Biochemist: We have a nanobody designed against CutA, a cation tolerance protein from Leptospirillum.

The target sequence: MSVSLLLFSHPDVQAAEHLVRTLVEDRVIACGHLFPAGVSIYSWEGKTVRDQEVNVLVKLSRAACPVAMERIRAAHPYRVPEILSWSVEEGNPDYLEWVLSSSLLLRNEKESR

The starting design: QVQLQESGGGLVQPGGSLRLSCIASGRTSDLYVMGWFRQVPGKERTFVSGIILSNDITYYVNSVKGRFTISRDRAKNTVYLQMNSLKPEDTAVYYCAARSLDGSEQYWGQGTQVTVSS

Here is the predicted structure of the unmutated complex.
Amino acid sequence: MSVSLLLFSHPDVQAAEHLVRTLVEDRVIACGHLFPAGVSIYSWEGKTVRDQEVNVLVKLSRAACPVAMERIRAAHPYRVPEILSWSVEEGNPDYLEWVLSSSLLLRNEKESR
Amino acid sequence: QVQLQESGGGLVQPGGSLRLSCIASGRTSDLYVMGWFRQVPGKERTFVSGIILSNDITYYVNSVKGRFTISRDRAKNTVYLQMNSLKPEDTAVYYCAARSLDGSEQYWGQGTQVTVSS
């Protein structure tokens, strides 16, 4: 199994935090780091637009990525939200194992919620 | 309420193959993921393989990757574990598990014994 990173942006820090908490509790993701709100600058309909957003960096198993992306998309206020993922090539072996074991979608018998 | 019933365990020589089945019954439409765990006496259950029921994406613990294949028959509500190139360290009780995101419940079967020995 392999680890992925997933990046998404969100306009509302409290909603993003709730979404991340839910995904961790459901063992879809191992963790999500919410950065302080930043500024996104991009081109839209011929104009340069400036928005404030929070970015969230998520660590999860590759197998959980499609589930995580759909959960984030479904809960997201935008029609075309920024949701991107890529593979981790190398890392601290103990950390990678923790990420994998924390995002298996299934729990061991002794890990009740 | 979901019930899981495993079958297909048995005694096999090293290098041999077995196919485990897990039939789900009850409110199976709420299931999101199914998979297999295994347990050696005196140790905790450990993950073996899973399959996501909406898109059939499969995933495995590294020790079985390339040797075990999880699959399912949607019409029969059955998940299979094809175990090839079996080794003595694969000896365990194999448990089927299923999880529903509605209500956040996880269900277990009663287990089926797999023994790999000469």

How does the design sit on the target?

Structural biologist: All structures and outcomes here are computed, with no laboratory measurement behind them. Numbering runs sequentially along each chain, not by an antibody scheme.

The nanobody lies mainly along the target's C-terminal loop, from L104 to E109. Binder V33 in CDR1, I52 and Y59 in CDR2, and R99 and Q106 in CDR3 meet that stretch, as do framework residues F37, R45, F47 and W108. Binder Y32, in CDR1, rests on the target's helical V67.

Biochemist: Is a variant with Y32T and Y59H worse at binding than the starting design?

Structural biologist: Y32 has that valine contact, while Y59 lies against target M1, A63 and L104 and hydrogen-bonds to the L104 backbone. Yes, it is predicted to be worse. No reliable pose emerges. Smaller side chains may cover the target less well, but I can't separate the two substitutions.

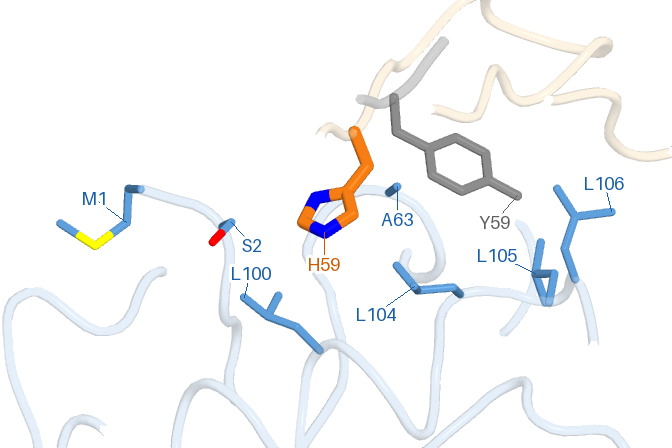
Y59H is shown near target M1, A63 and L104, with the old side chain gray, the new one orange and target residues blue. The close-ups each come from a single predicted structure, whose polar contacts are dashed; the text follows the consensus of the predictions, so the two can differ.

Biochemist: Should I expect V33M with Q106L to leave binding intact, or change it?

Structural biologist: V33 touches target L105 and L106. Binder Q106 meets target L106 and R107, hydrogen-bonding to the R107 backbone. Expect a large change for the worse, with no dependable placement. Leucine's side chain cannot make that bond, and methionine may crowd the target's leucines, so either could contribute.

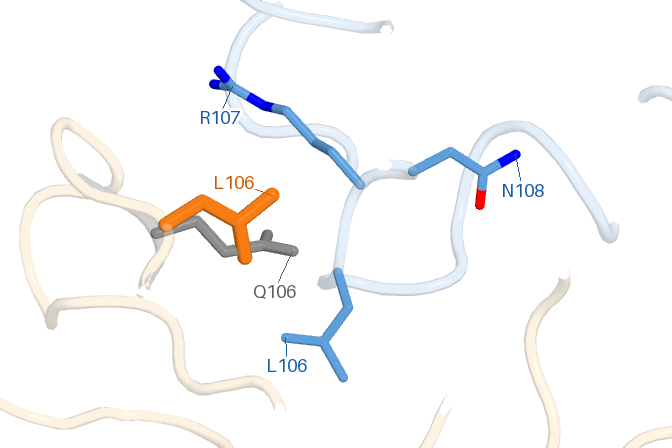
Q106L is overlaid on the earlier pose beside target L106, R107 and N108.

Biochemist: How does Y59N with R99S fare against the current lead, still our starting design?

Structural biologist: Y59 bonds to the target's L104 backbone, and R99 to the backbone of target D26 and L105 while lying against target R107. It fares worse in the prediction. The pose is uncertain, but both shorter side chains may fail to reach their partners.

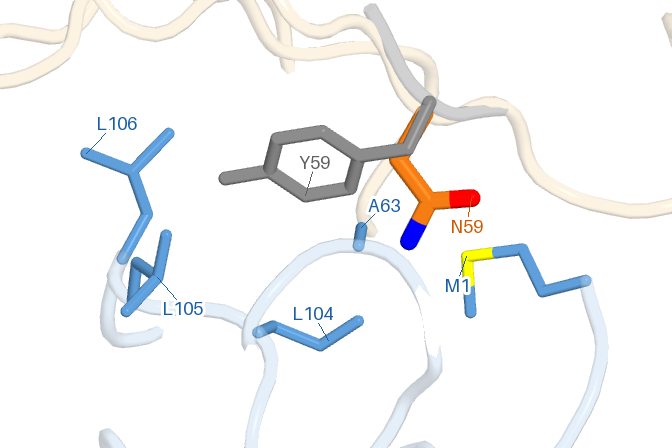
Y59N is overlaid on the earlier pose near target M1, A63 and L104.

Biochemist: If we introduce Q106W alone, should we expect improvement?

Structural biologist: That replaces the glutamine holding the target's R107 backbone. No, expect a steep decline, with no settled pose. A bulky indole probably cannot reproduce the slim amide's hydrogen bond in the same space.

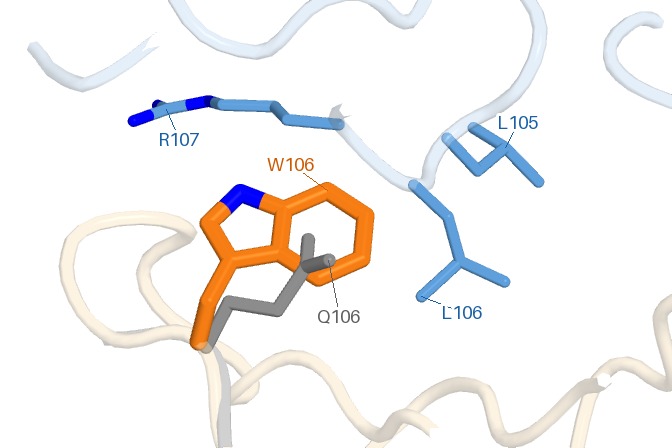
Q106W is superimposed on the earlier pose beside target L105, L106 and R107.

Biochemist: How should R99D rank against the current lead?

Structural biologist: Binder R99 bonds to the target's backbone but also sits near target R107, another positive charge. The variant ranks below the lead in predicted binding, and its placement is unclear. The arginine's reach and hydrogen-bond donors seem to matter more than relieving that repulsion.

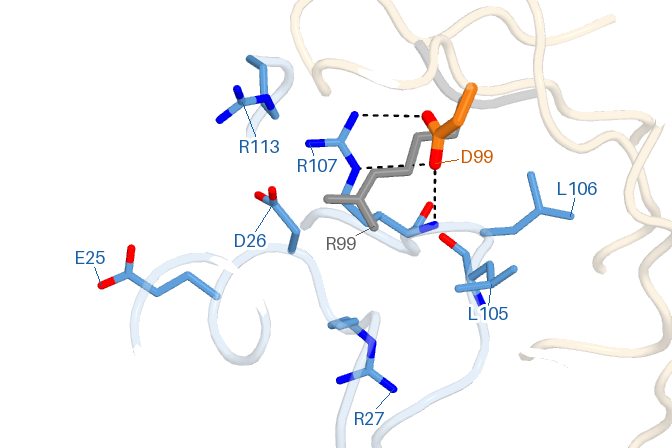
R99D is shown with target D26, L105 and R107.

Biochemist: Is S104E, in CDR3, worse at binding than the current lead?

Structural biologist: The serine has no steady target contact. No, they're predicted to be comparable. The glutamate forms a salt bridge with target R113, but an exposed ion pair at a chain's end may be worth little. The substitution isn't kept.

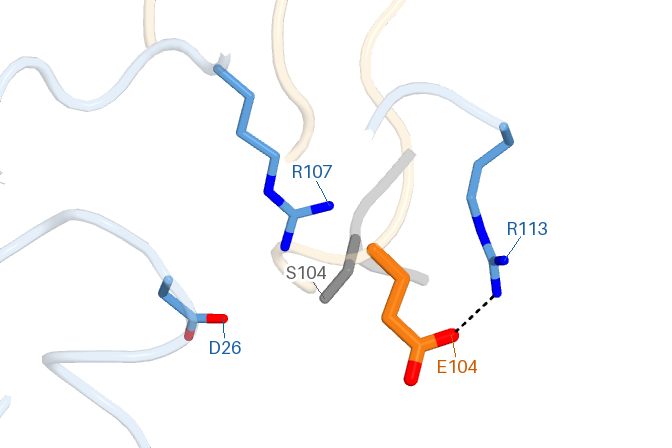
S104E is shown with target D26, R107 and R113.

Biochemist: Should A97V with G103Y, both in CDR3, leave binding intact or change it?

Structural biologist: A97 only grazes target L106, and G103 has no lasting contact. The predicted change is for the better, making this the current lead. V97 now packs against target L106, while Y103 finds no steady partner in this structure. Better hydrophobic filling around the leucine is plausible, though neither substitution is tested alone here.

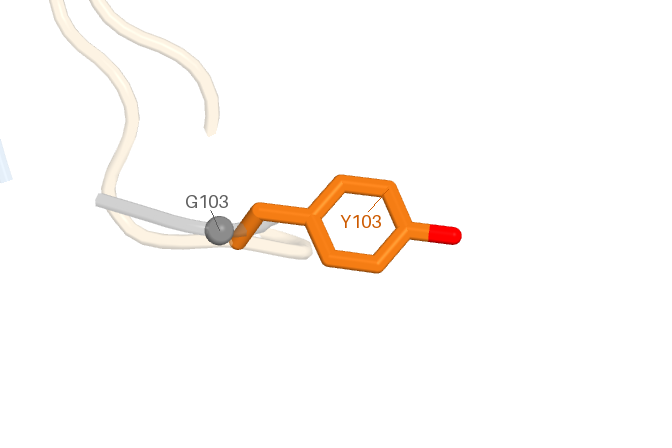
G103Y is shown with no target residue close enough to draw.

Biochemist: How does G35V, in CDR1, fare against this lead?

Structural biologist: The glycine just brushes target L106. The variant is predicted to fare far worse and cannot be placed reliably. Having no side chain at this position probably leaves room for the leucine, which a branched valine would obstruct.

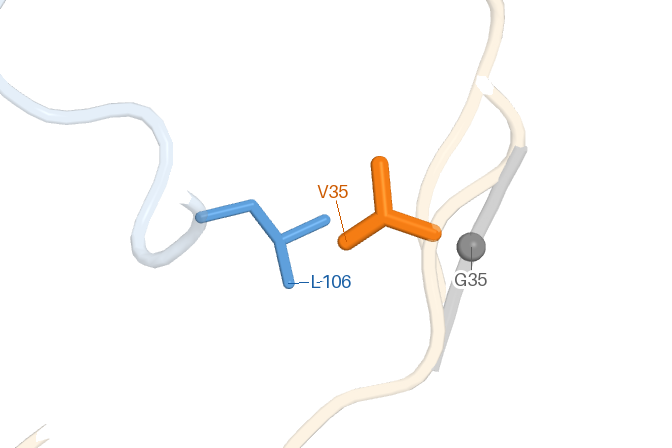
G35V is overlaid on the earlier pose beside target L106.

Biochemist: Should we expect improvement from G35N with R99I?

Structural biologist: G35 borders target L106, and in this lead R99 adds packing and a salt bridge with target D26 to its backbone bonds. No, expect a large decline. Without a trustworthy pose, I can only infer that asparagine crowds the leucine, isoleucine forfeits the polar contacts, or both.

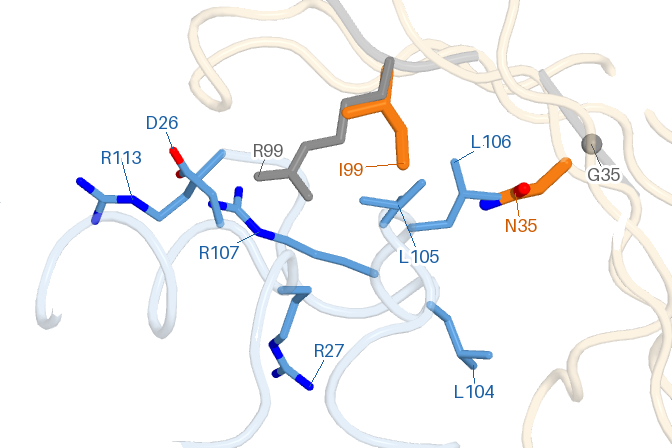
R99I and G35N are overlaid on the earlier pose near target D26, L105, L106 and R107.

Biochemist: Where should S54G, in CDR2, rank?

Structural biologist: S54 makes no consistent contact with the target. The variant is predicted to be level with the current lead. Glycine makes none either, which probably explains the indifference, and the lead stays as it is.

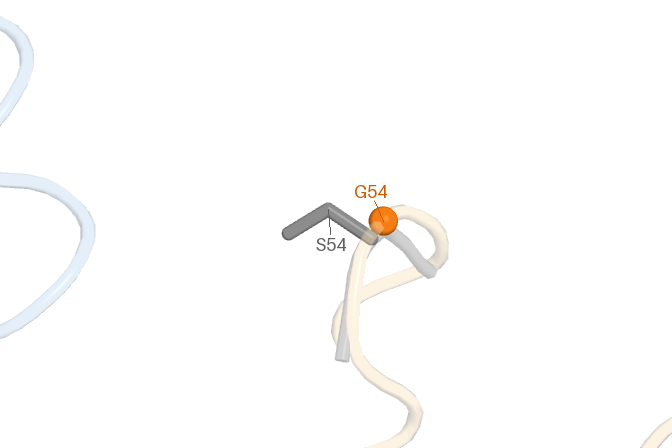
S54G is shown with no target residue near enough to include.

Biochemist: Is Y32N worse at binding than the current lead?

Structural biologist: Here Y32 only skims target D26, V67 and L105. No, it's predicted to be better, and it becomes the current lead. N32 has no steady contact, and binder R99 loses its packing and salt bridge with target D26. The contacts don't explain this gain.

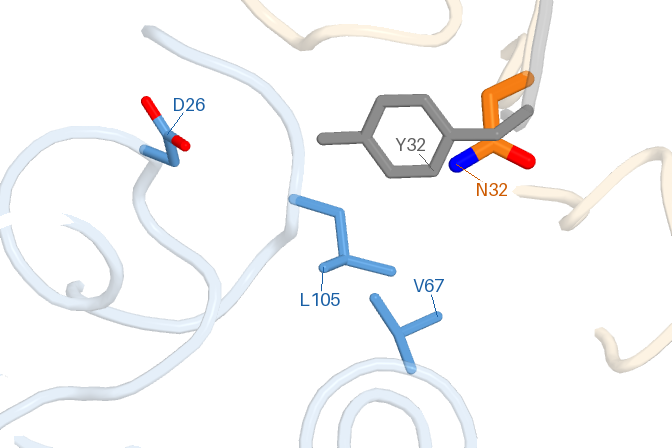
Y32N is shown with target D26, V67 and L105.

Biochemist: Should I expect Y59F to preserve binding, or change it?

Structural biologist: Y59 still rests on target M1, A63 and L104, bonding to the L104 backbone. Expect a change much for the worse, with no convincing pose. Phenylalanine keeps the ring and removes only the hydroxyl, which strongly suggests that the hydrogen bond matters.

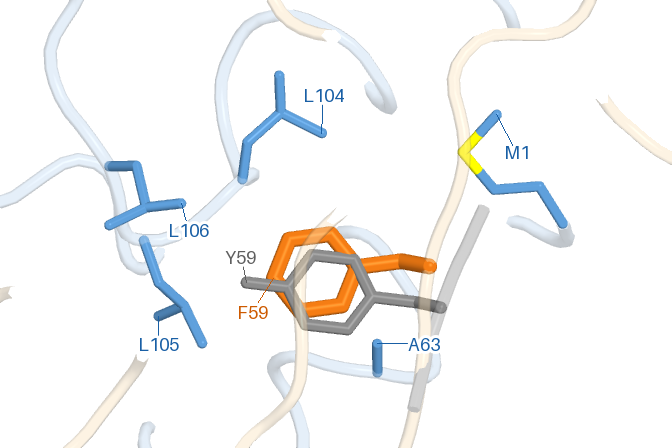
Y59F is shown with target M1, A63 and L104.

Biochemist: How does N32L with S54G fare?

Structural biologist: Neither N32 nor S54 engages the target steadily. The pair fares better in the prediction and is carried forward as the current lead. L32 lightly touches target V67, and G54 remains unengaged. Binder V33 loses its packing with target L105, and binder R45 a backbone hydrogen bond with target N108. Leucine may suit the nonpolar valine, and S54G alone was neutral earlier, but such light contact is a thin explanation.

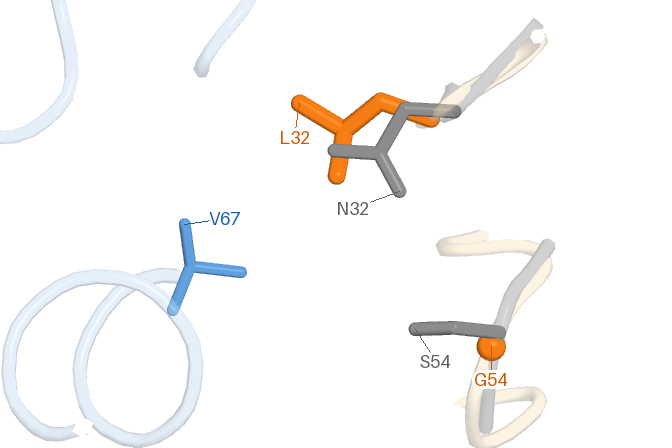
N32L and S54G are shown with target V67.

Biochemist: If we introduce Y59M and Y103H, should the binder improve?

Structural biologist: Y59 has its usual contacts, and in this lead Y103 lies against target D26, V28 and R71. No, expect a sharp decline. M59 still meets target A63 and L104 but loses M1 and the backbone bond. H103 touches target D26 and hydrogen-bonds to R71 but loses V28. Elsewhere, binder I52 gains contact with target A63, and binder N62 bonds to target E97. Those gains apparently cannot offset the losses, though I can't apportion the damage.

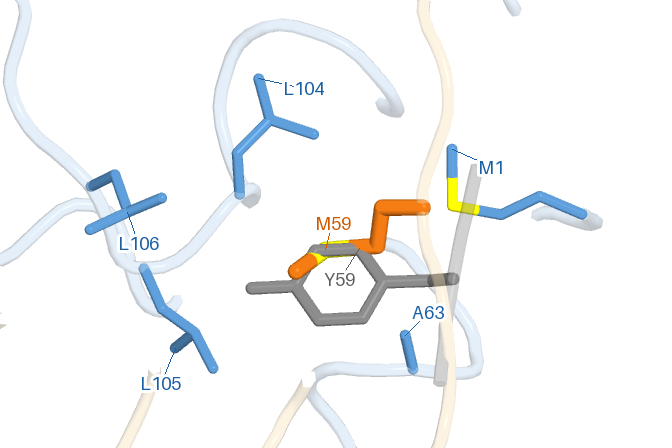
Y59M is shown with target M1, A63 and L104.

Biochemist: How should Y59R with S104T rank against the current lead?

Structural biologist: Y59 holds the target's L104 backbone, while binder S104 now grazes target R113. The prediction puts it far below the lead, with its pose unresolved. Arginine can donate hydrogen bonds, but probably cannot mimic a hydroxyl positioned by a rigid ring. The threonine's share is unknown.

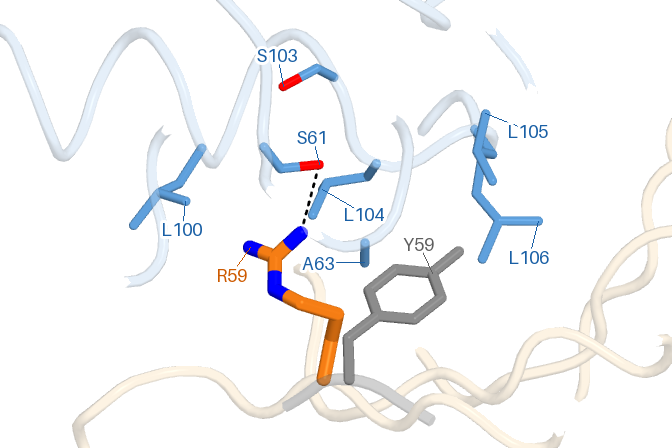
Y59R is shown with target A63, S103 and L104.

Biochemist: Is Y59R with S104N worse than the current lead?

Structural biologist: The same contacts with target L104 and R113 are at stake. Yes, it's predicted to be far worse, again without a reliable pose. The shared arginine is the likelier cause, although it never appears alone.

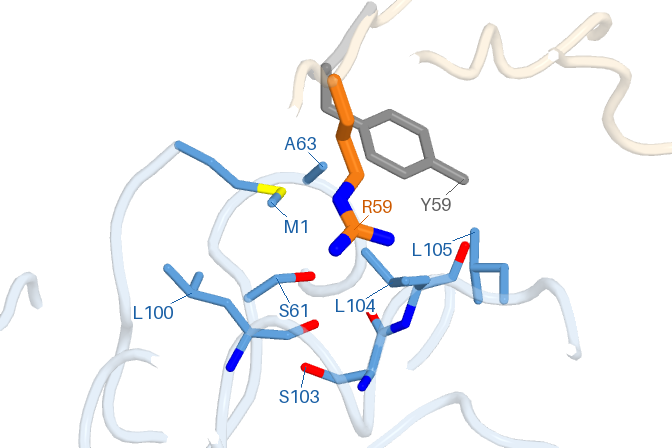
Y59R is superimposed on the earlier pose near target M1, A63 and L104.

Biochemist: Should G54S with Y103G, restoring two starting residues, leave binding intact or change it?

Structural biologist: G54 has no steady partner, and Y103 covers target D26, V28 and R71. Expect a large change for the worse. S54 stays unengaged, and G103 merely brushes target D26 and R107. Binder L32 now packs against target V67 and binder R99 regains its salt bridge with target D26, apparently without compensating. Since exchanging serine and glycine at 54 made little difference earlier, losing the ring is the likelier cause.

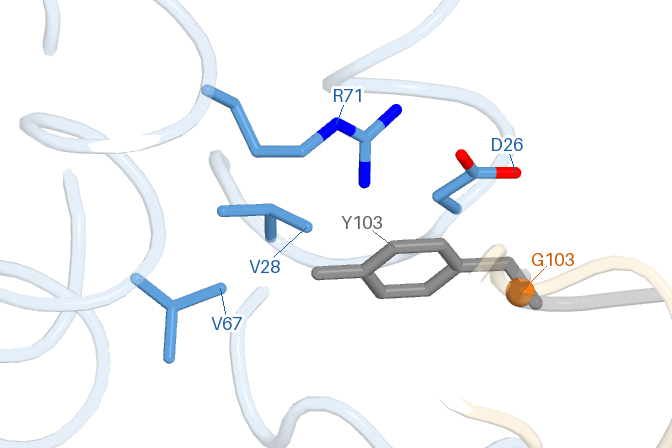
Y103G is shown with target D26, V28, V67 and R71.

Biochemist: Briefly, how does Q106K fare?

Structural biologist: The glutamine still lies along target L106 and R107, bonded to the latter's backbone. The variant is predicted to fare far worse, with no clear placement. Lysine lacks the amide and brings positive charge near target R107. With leucine and tryptophan also appearing in poor variants, the missing amide seems the common thread.

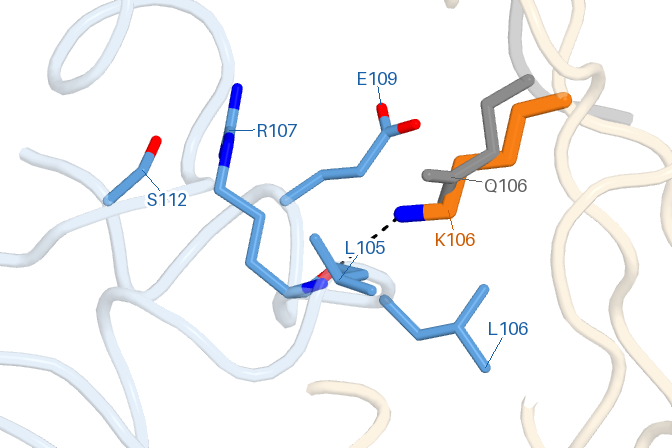
Q106K is shown with target L106, R107 and E109.

Biochemist: Should we expect Y59H with V97Y to improve the binder?

Structural biologist: Y59 bonds to the target's L104 backbone, and V97 sits against target L106. No, expect a large decline. The pose is undetermined. Histidine may not reach the backbone, and tyrosine may overfill the space beside L106, but their effects can't be separated.

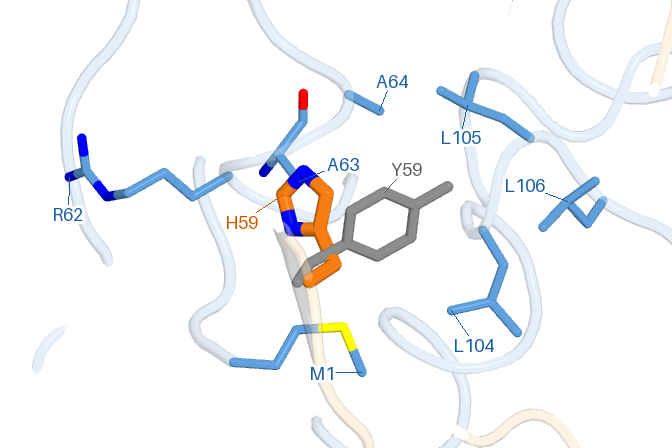
Y59H is overlaid on the earlier pose near target M1, A63 and L104.

Biochemist: Which design comes out best overall?

Structural biologist: The one carrying Y32L, S54G, A97V and G103Y. Its predicted binding is far better than the starting design's, and its interface is modelled with confidence.

Its sequence: QVQLQESGGGLVQPGGSLRLSCIASGRTSDLLVMGWFRQVPGKERTFVSGIILGNDITYYVNSVKGRFTISRDRAKNTVYLQMNSLKPEDTAVYYCVARSLDYSEQYWGQGTQVTVSS

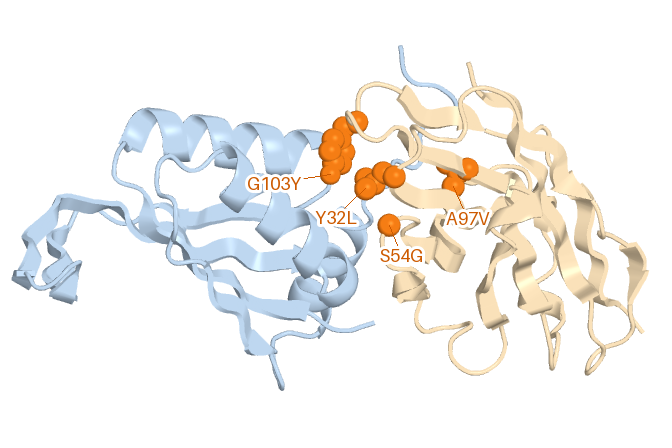
The final complex shows the target in pale blue and the binder in pale orange, with side chains that differ from the start as orange spheres.

Biochemist: So what does this target want from a binder?

Structural biologist: The predictions favor a close hydrophobic fit around the leucines of its C-terminal loop. Binder V33, F37, F47 and V97 surround target L106, binder I52 meets target V67 and L105, and binder W108 covers target N108 through K110. Space near L106 looks limited, favoring glycine at binder position 35 and a modest nonpolar side chain at 97.

They also favor hydrogen bonds to the target's backbone, from tyrosine at binder position 59, arginine at 99 and glutamine at 106. Every variant replacing one of these is predicted to bind worse, even one that removes only a hydroxyl.

Toward the edge, the favored design has tyrosine at 103 against target D26, V28 and R71, and leucine at 32, though both conclusions rest on paired substitutions. Position 54 looks tolerant, and an added salt bridge to target R113 brings no predicted gain. Above all, the predictions argue against crowding target L106 or trading a backbone hydrogen bond for bulk or charge.